# Side-chain substitutions in a minibinder for a Bilophila helix-turn-helix protein

The target is a helix-turn-helix domain-containing protein from Bilophila, possibly just one domain of it. Its site combines a stretch of helices and loops with a second patch around a later helix's end.

Target sequence: MLENDGTNNFFTVKKIPYLKATLGEQLKKARKSIPKLSQEQVAIALGTERSYVSRMERGIILPSINVLILLGEMYGVPASTLLLWTEQALSSHVSPQE

Starting binder, 87 residues: SRRRERRRFARVFEEAVESAREVFALGDSPELRELKEAAERRLRELREVVENPDASKRTISSVVIKFFAALRRYLRAVQRERRRASQ

The binder's helix 1 runs along target Pro35 to Thr48, while its helix 3 meets Ser33, Ile34, Ala45 and Glu73 to Gly76, among others. All structures and binding outcomes here are computed, not measured. Every substitution is in the binder, and each variant is built on and compared with the incumbent, the best design so far.

## Val64→Ala and Arg76→Gln

Q: How does this variant fare in the prediction?

A: Far worse. In helix 3, Ala64 still touches target Ala45, but Gln76 loses arginine's hydrogen bond to the target Gly76 backbone. Binder Phe68 also leaves target Ile34. Either shortened side chain could be responsible.

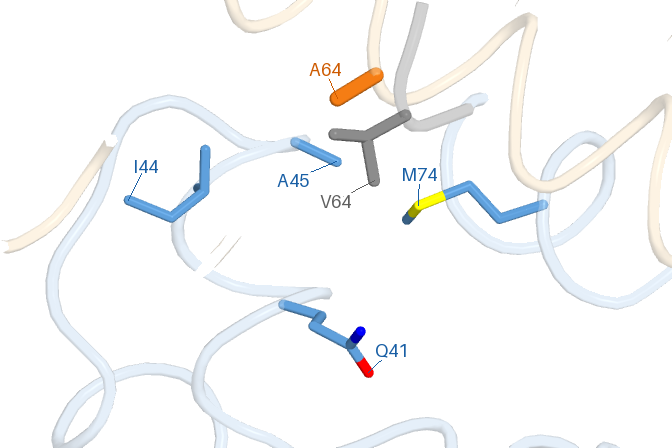
Val64→Ala near target Ile44 and Ala45, with the old side chain gray, the new one orange and target residues blue. Each close-up shows one of several predicted models, with close polar atoms joined by dashes; some don't hold up in repeat predictions, and the text doesn't count them.

## Arg8→Ile

Q: Predicted gain, loss or no change?

A: A large loss, with no reliable pose. From helix 1, Arg8 lies against target Glu40 and Ile44, forms a salt bridge with Glu40 and hydrogen-bonds to the Thr48 backbone. Isoleucine can form neither polar link, which probably explains the loss.

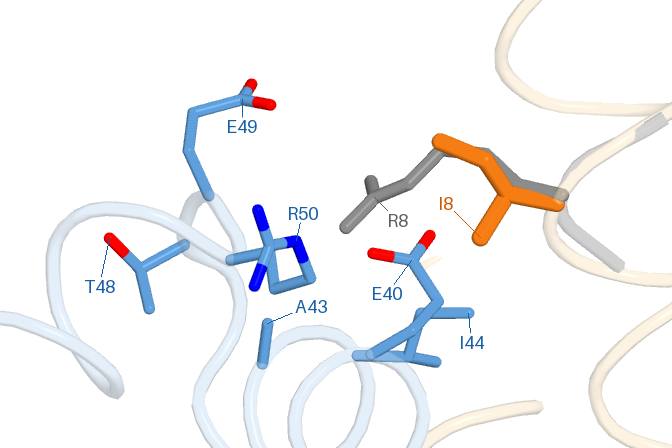
Arg8→Ile, laid onto the earlier pose, near target Glu40, Ile44 and Thr48.

## Val12→Asn and Ala16→Gln

Q: Is modelled binding improved or set back?

A: Set far back, without a trustworthy pose. In the incumbent's helix 1, Val12 rests on target Gln41 and Ile44, and Ala16 grazes Gln41. The polar replacements may fit poorly here, but their effects cannot be separated.

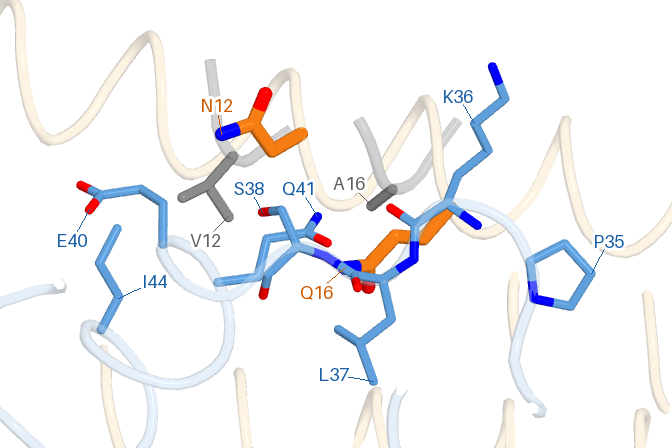
Val12→Asn and Ala16→Gln, laid onto the earlier pose, near target Gln41 and Ile44.

## Arg8→Pro and Ile65→Arg

Q: How well is this binder expected to bind?

A: Probably far less well. It docks differently, with Pro8 on target Val94 and Arg65 skimming Ser80. Proline removes Arg8's polar links and can distort a helix, while arginine puts charge where helix 3's Ile65 covered target Ala45, Glu73 and Met74. Either could dislodge it.

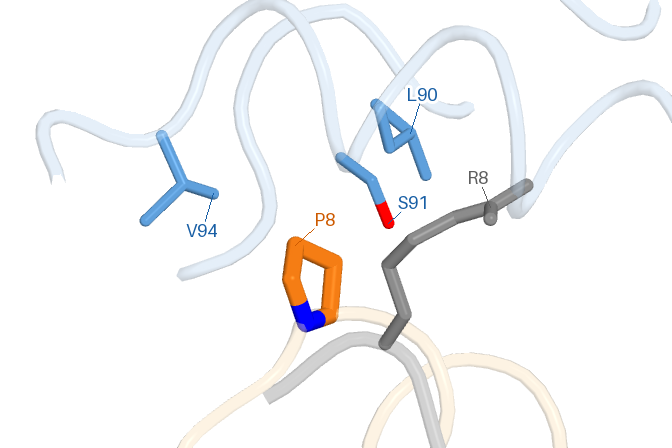
Arg8→Pro near target Leu90, Ser91 and Val94, with the old binder laid onto the new pose.

## Glu15→Leu and Leu75→Trp

Q: Is predicted binding lower or higher?

A: Much lower. In helix 1, Leu15 trades a hydrogen bond to target Ser38 for contact with Gln41. In helix 3, Trp75 reaches target Pro35 and bonds to the Ser33 backbone, which leucine only brushed. Binder Val12 and Ser19 lose hydrogen bonds, however, suggesting that the new contacts disturb the fit.

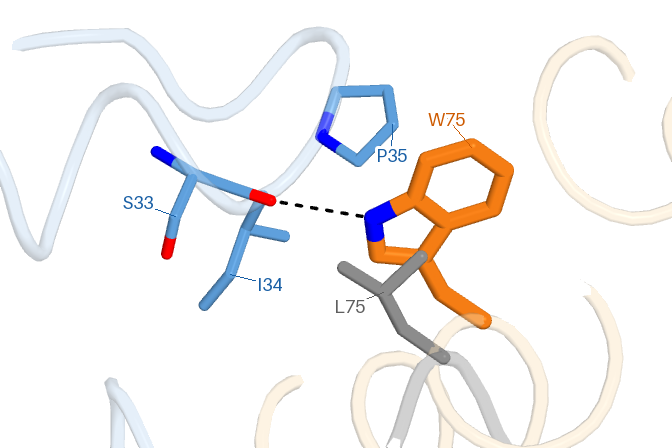
Leu75→Trp beside target Ser33, Ile34 and Pro35.

## Phe9→Tyr and Glu15→Gln

Q: How does this variant compare with the incumbent?

A: It is predicted to fare better, and both substitutions carry forward. Helix 1's Tyr9 keeps phenylalanine's contact with target Ile44. Gln15 retains the bond to target Ser38 and adds contact with Gln41, while binder Arg8 gains a salt bridge to target Glu49. Removing negative charge near target Glu40 may help, though neither substitution is tested alone.

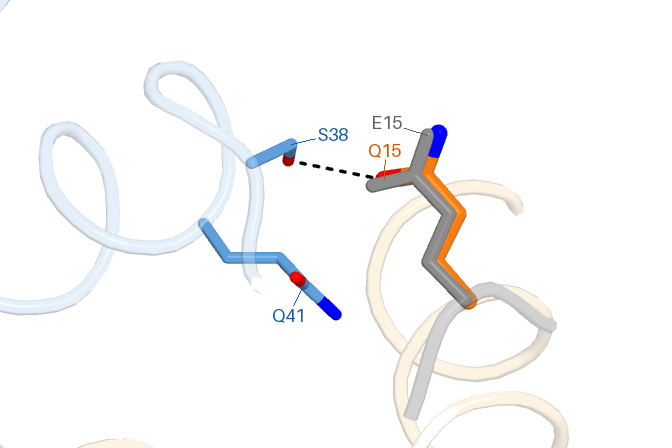
Glu15→Gln beside target Ser38 and Gln41.

## Ala16→Ile and Ile65→Gln

Q: Gain, loss or no change in computed binding?

A: A large loss, leaving no dependable pose. Isoleucine adds bulk near target Gln41, and glutamine brings a polar amide to the largely nonpolar patch of target Ala45, Leu70 and Met74. Both are plausible causes.

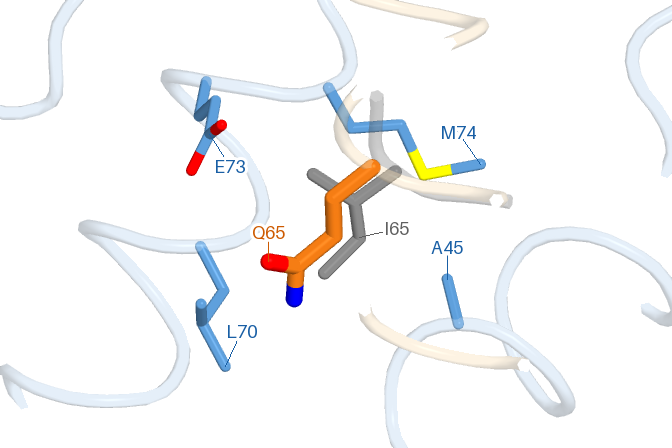
Ile65→Gln, laid onto the earlier pose, near target Ala45, Leu70 and Met74.

## Gln15→Ser

Q: Is this a predicted improvement or a regression?

A: Neither; it performs on par, and Gln15 stays. Serine touches target Gln41 but drops the hydrogen bond to Ser38, while binder Glu18 picks up target Lys36. The lost bond seems dispensable.

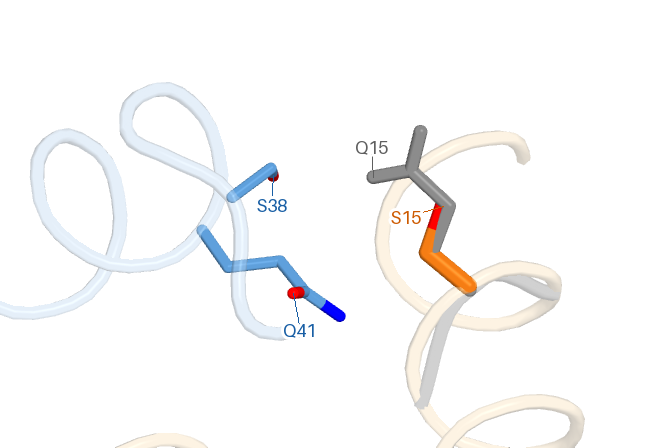
Gln15→Ser beside target Ser38 and Gln41.

## Ile65→Met

Q: How well does the modelled binder bind now?

A: Probably less well. Methionine keeps target Ala45, Leu70 and Met74 but loses Glu73. Isoleucine's stiffer, branched shape may fill this patch better, so hydrophobicity alone appears insufficient.

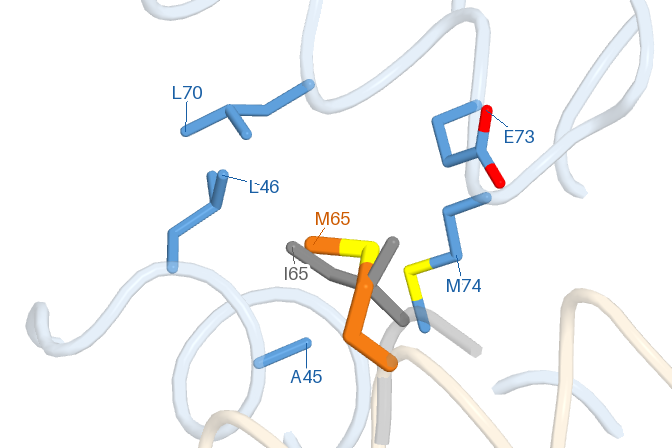
Ile65→Met among target Ala45, Leu70, Glu73 and Met74.

## Leu75→Phe

Q: Is computed binding lower or higher?

A: Much lower. Leucine lies on target Ile34 in the incumbent, whereas phenylalanine meets Pro35, and binder Phe68 loses Ile34 too. As may be true of tryptophan, the ring seems too bulky beside this loop.

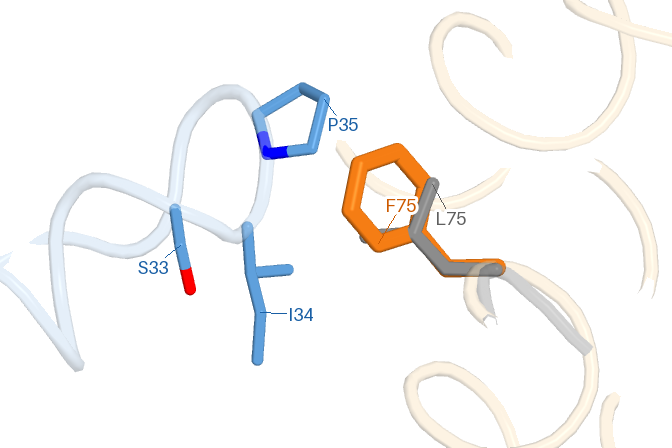
Leu75→Phe beside target Ile34 and Pro35.

## Arg8→Asp

Q: How does this variant fare in the model?

A: Worse. The salt bridges to target Glu40 and Glu49 and the bond to the Thr48 backbone disappear, and aspartate puts like charge beside Glu40. Binder Arg11 pairs with Glu40 instead, perhaps cushioning the loss.

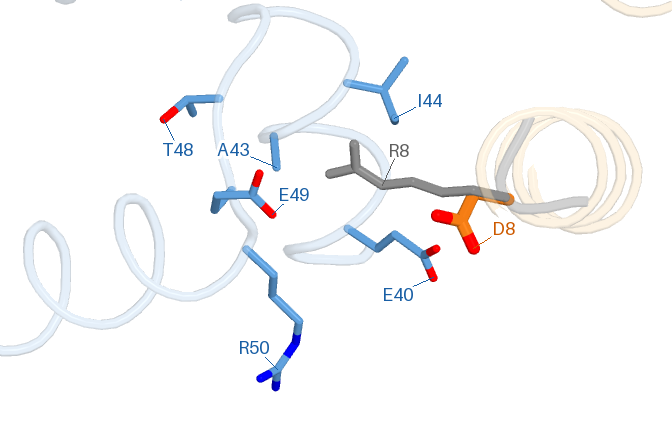
Arg8→Asp near target Glu40, Thr48 and Glu49.

## Leu75→Gln

Q: Does the prediction show a gain, a loss or no change?

A: A gain, and Gln75 joins the incumbent. It exchanges contact with target Ile34 for a hydrogen bond to the Ser33 backbone, and binder Arg72 also bonds to Ser33. A slender polar side chain apparently serves this loop without an aromatic ring's bulk.

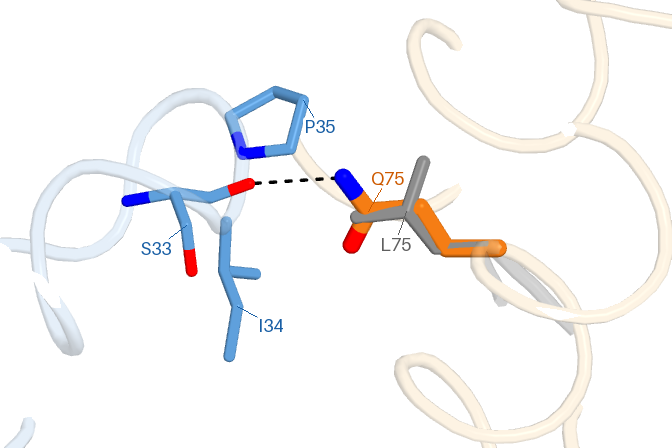
Leu75→Gln beside target Ser33 and Ile34.

## Ala16→Glu and Phe68→Tyr

Q: Improvement or regression in expected binding?

A: A large regression. Glu16, like alanine, hardly reaches target Gln41. Helix 3's Tyr68 keeps target Leu37 and Met74 and hydrogen-bonds to Gln41, but loses Ile34. Binder residues 12, 15 and 19 lose their hydrogen bonds, so the added hydroxyl, the added charge or both may unsettle helix 1.

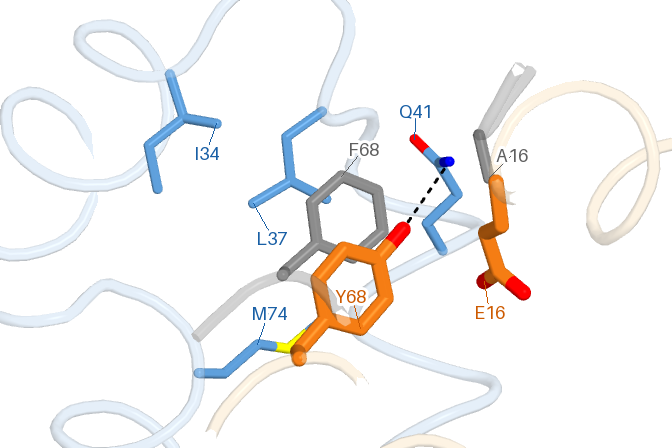
Phe68→Tyr and Ala16→Glu with target Ile34, Leu37, Gln41 and Met74.

## Ser19→Glu and Gln75→Leu

Q: How well should this binder bind, by prediction?

A: Probably far less well. Helix 1's Glu19 swaps a hydrogen bond to the target Pro35 backbone for a salt bridge with Lys36. Leu75 gives up the bond to target Ser33, undoing an earlier gain, and binder Arg8 loses its link to target Thr48. The new salt bridge evidently does not compensate.

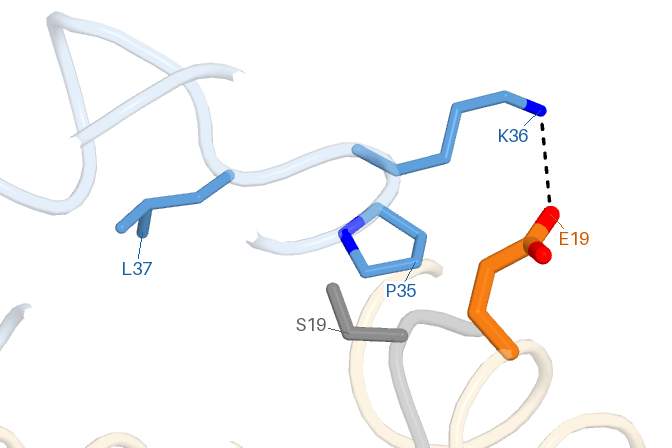
Ser19→Glu beside target Pro35 and Lys36.

## Gln15→Thr

Q: Is modelled binding lower or higher?

A: Essentially the same, so Gln15 remains. Threonine touches target Lys36 and Gln41 without bonding to Ser38. Like serine, it suggests that several neutral polar residues serve here.

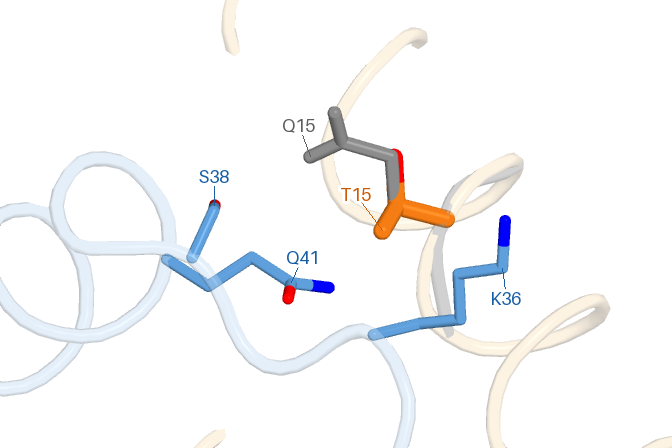
Gln15→Thr near target Lys36, Ser38 and Gln41.

## Val12→Ala and Ala69→Asn

Q: How does this variant fare against the incumbent?

A: Better in the prediction, and both substitutions are kept. Ala12 sheds valine's packing on target Gln41 and Ile44 but retains its backbone hydrogen bond to Gln41. Helix 3's Asn69 still touches target Glu73, adds a hydrogen bond to its backbone and restores a backbone-to-backbone bond with Met74. These bonds may explain the gain, but the smaller residue 12 could contribute.

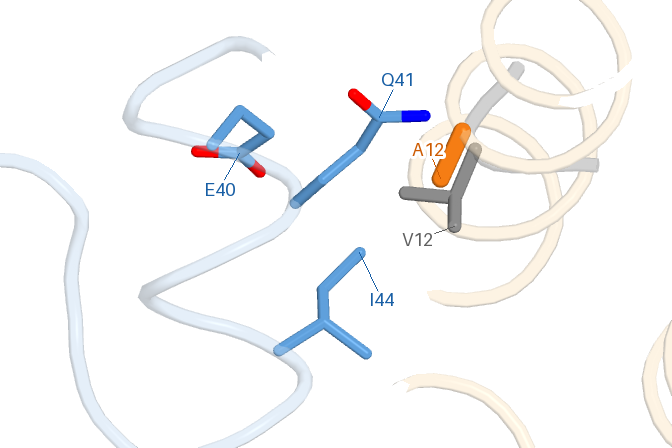
Val12→Ala near target Glu40, Gln41 and Ile44.

## Ile65→Pro and Arg72→Asn

Q: Predicted gain, loss or no change?

A: A large loss. Pro65 keeps target Ala45 and Met74, loses Leu70 and Glu73, and may kink helix 3. Further along that helix, Asn72 keeps target Ile34 but replaces packing on Tyr75 with a bond to its backbone. Proline is the likelier culprit, though it is not isolated.

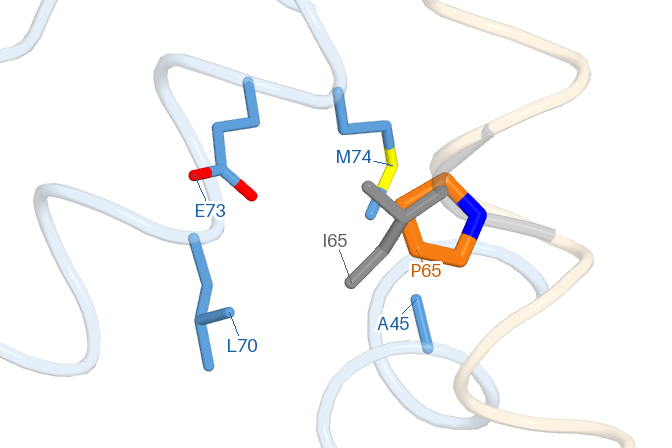
Ile65→Pro among target Ala45, Leu70, Glu73 and Met74.

## Phe68→Ile

Q: Is modelled binding an improvement or a regression?

A: A regression. Isoleucine holds target Leu37 and Met74 but misses Ile34 and Gln41, and helix 1's contacts rearrange. The broad ring seems needed to span this hollow.

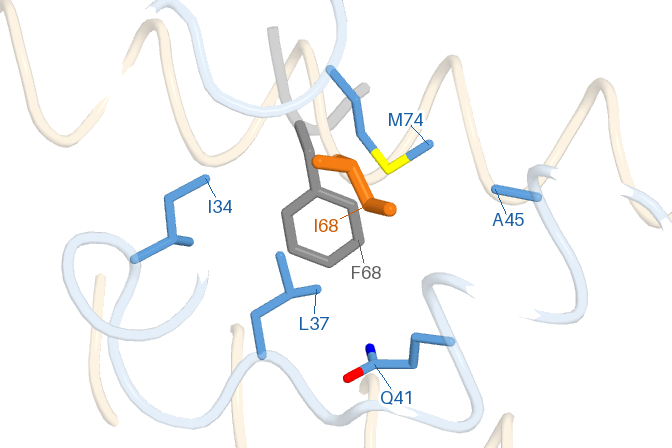
Phe68→Ile among target Ile34, Leu37, Gln41 and Met74.

## Tyr9→Ile and Val64→Met

Q: How well is this binder predicted to bind?

A: Probably about as well as before, so the incumbent stands. Ile9 only skims target Ile44, where tyrosine rested, and Met64 keeps valine's contact with target Ala45. Both positions may be tolerant, or the effects may cancel.

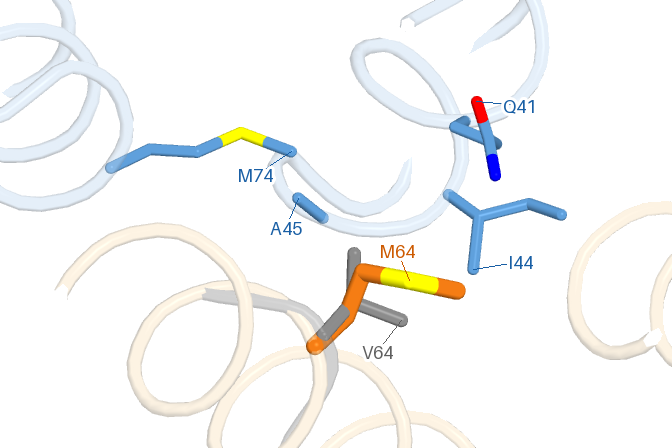
Val64→Met near target Ile44 and Ala45.

## The resulting design

The best design carries Phe9→Tyr, Val12→Ala, Glu15→Gln, Ala69→Asn and Leu75→Gln. It is predicted to bind far better than the starting binder, and its modelled interface is confident.

Final sequence: SRRRERRRYARAFEQAVESAREVFALGDSPELRELKEAAERRLRELREVVENPDASKRTISSVVIKFFNALRRYQRAVQRERRRASQ

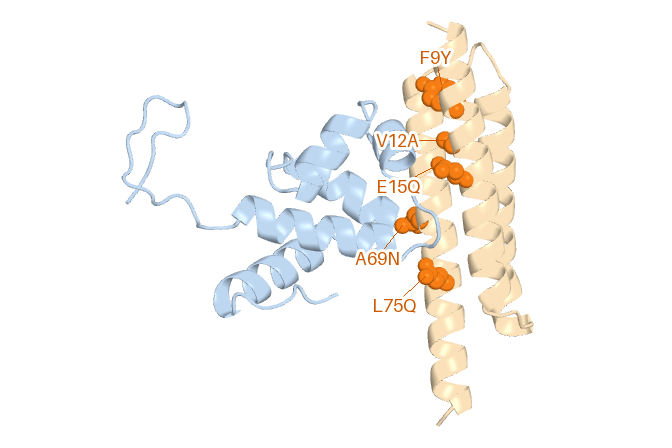
The whole final complex, with the target pale blue, the binder pale orange and side chains that differ from the start as orange spheres.

## What this target wants

The predictions favor a nonpolar center on the binder: branched Ile65 against target Ala45, Leu70 and Met74, and aromatic Phe68 spanning target Ile34, Leu37, Gln41 and Met74. They also favor a long, positive Arg8 beside target Glu40 and Thr48.

Around these, they favor hydrogen bonds to the target backbone, from Gln75 to Ser33 and, less certainly, from Asn69 to Glu73 and Ser19 to Pro35. Binder position 15 accepts glutamine, serine or threonine, and alanine serves at 12.

The predictions disfavor isoleucine or aspartate at binder position 8, aromatic bulk at 75, methionine at 65 and isoleucine at 68. Proline at 8 or 65, polar residues at 65 and anything larger than alanine at 16 also look risky, although these appear only alongside other substitutions.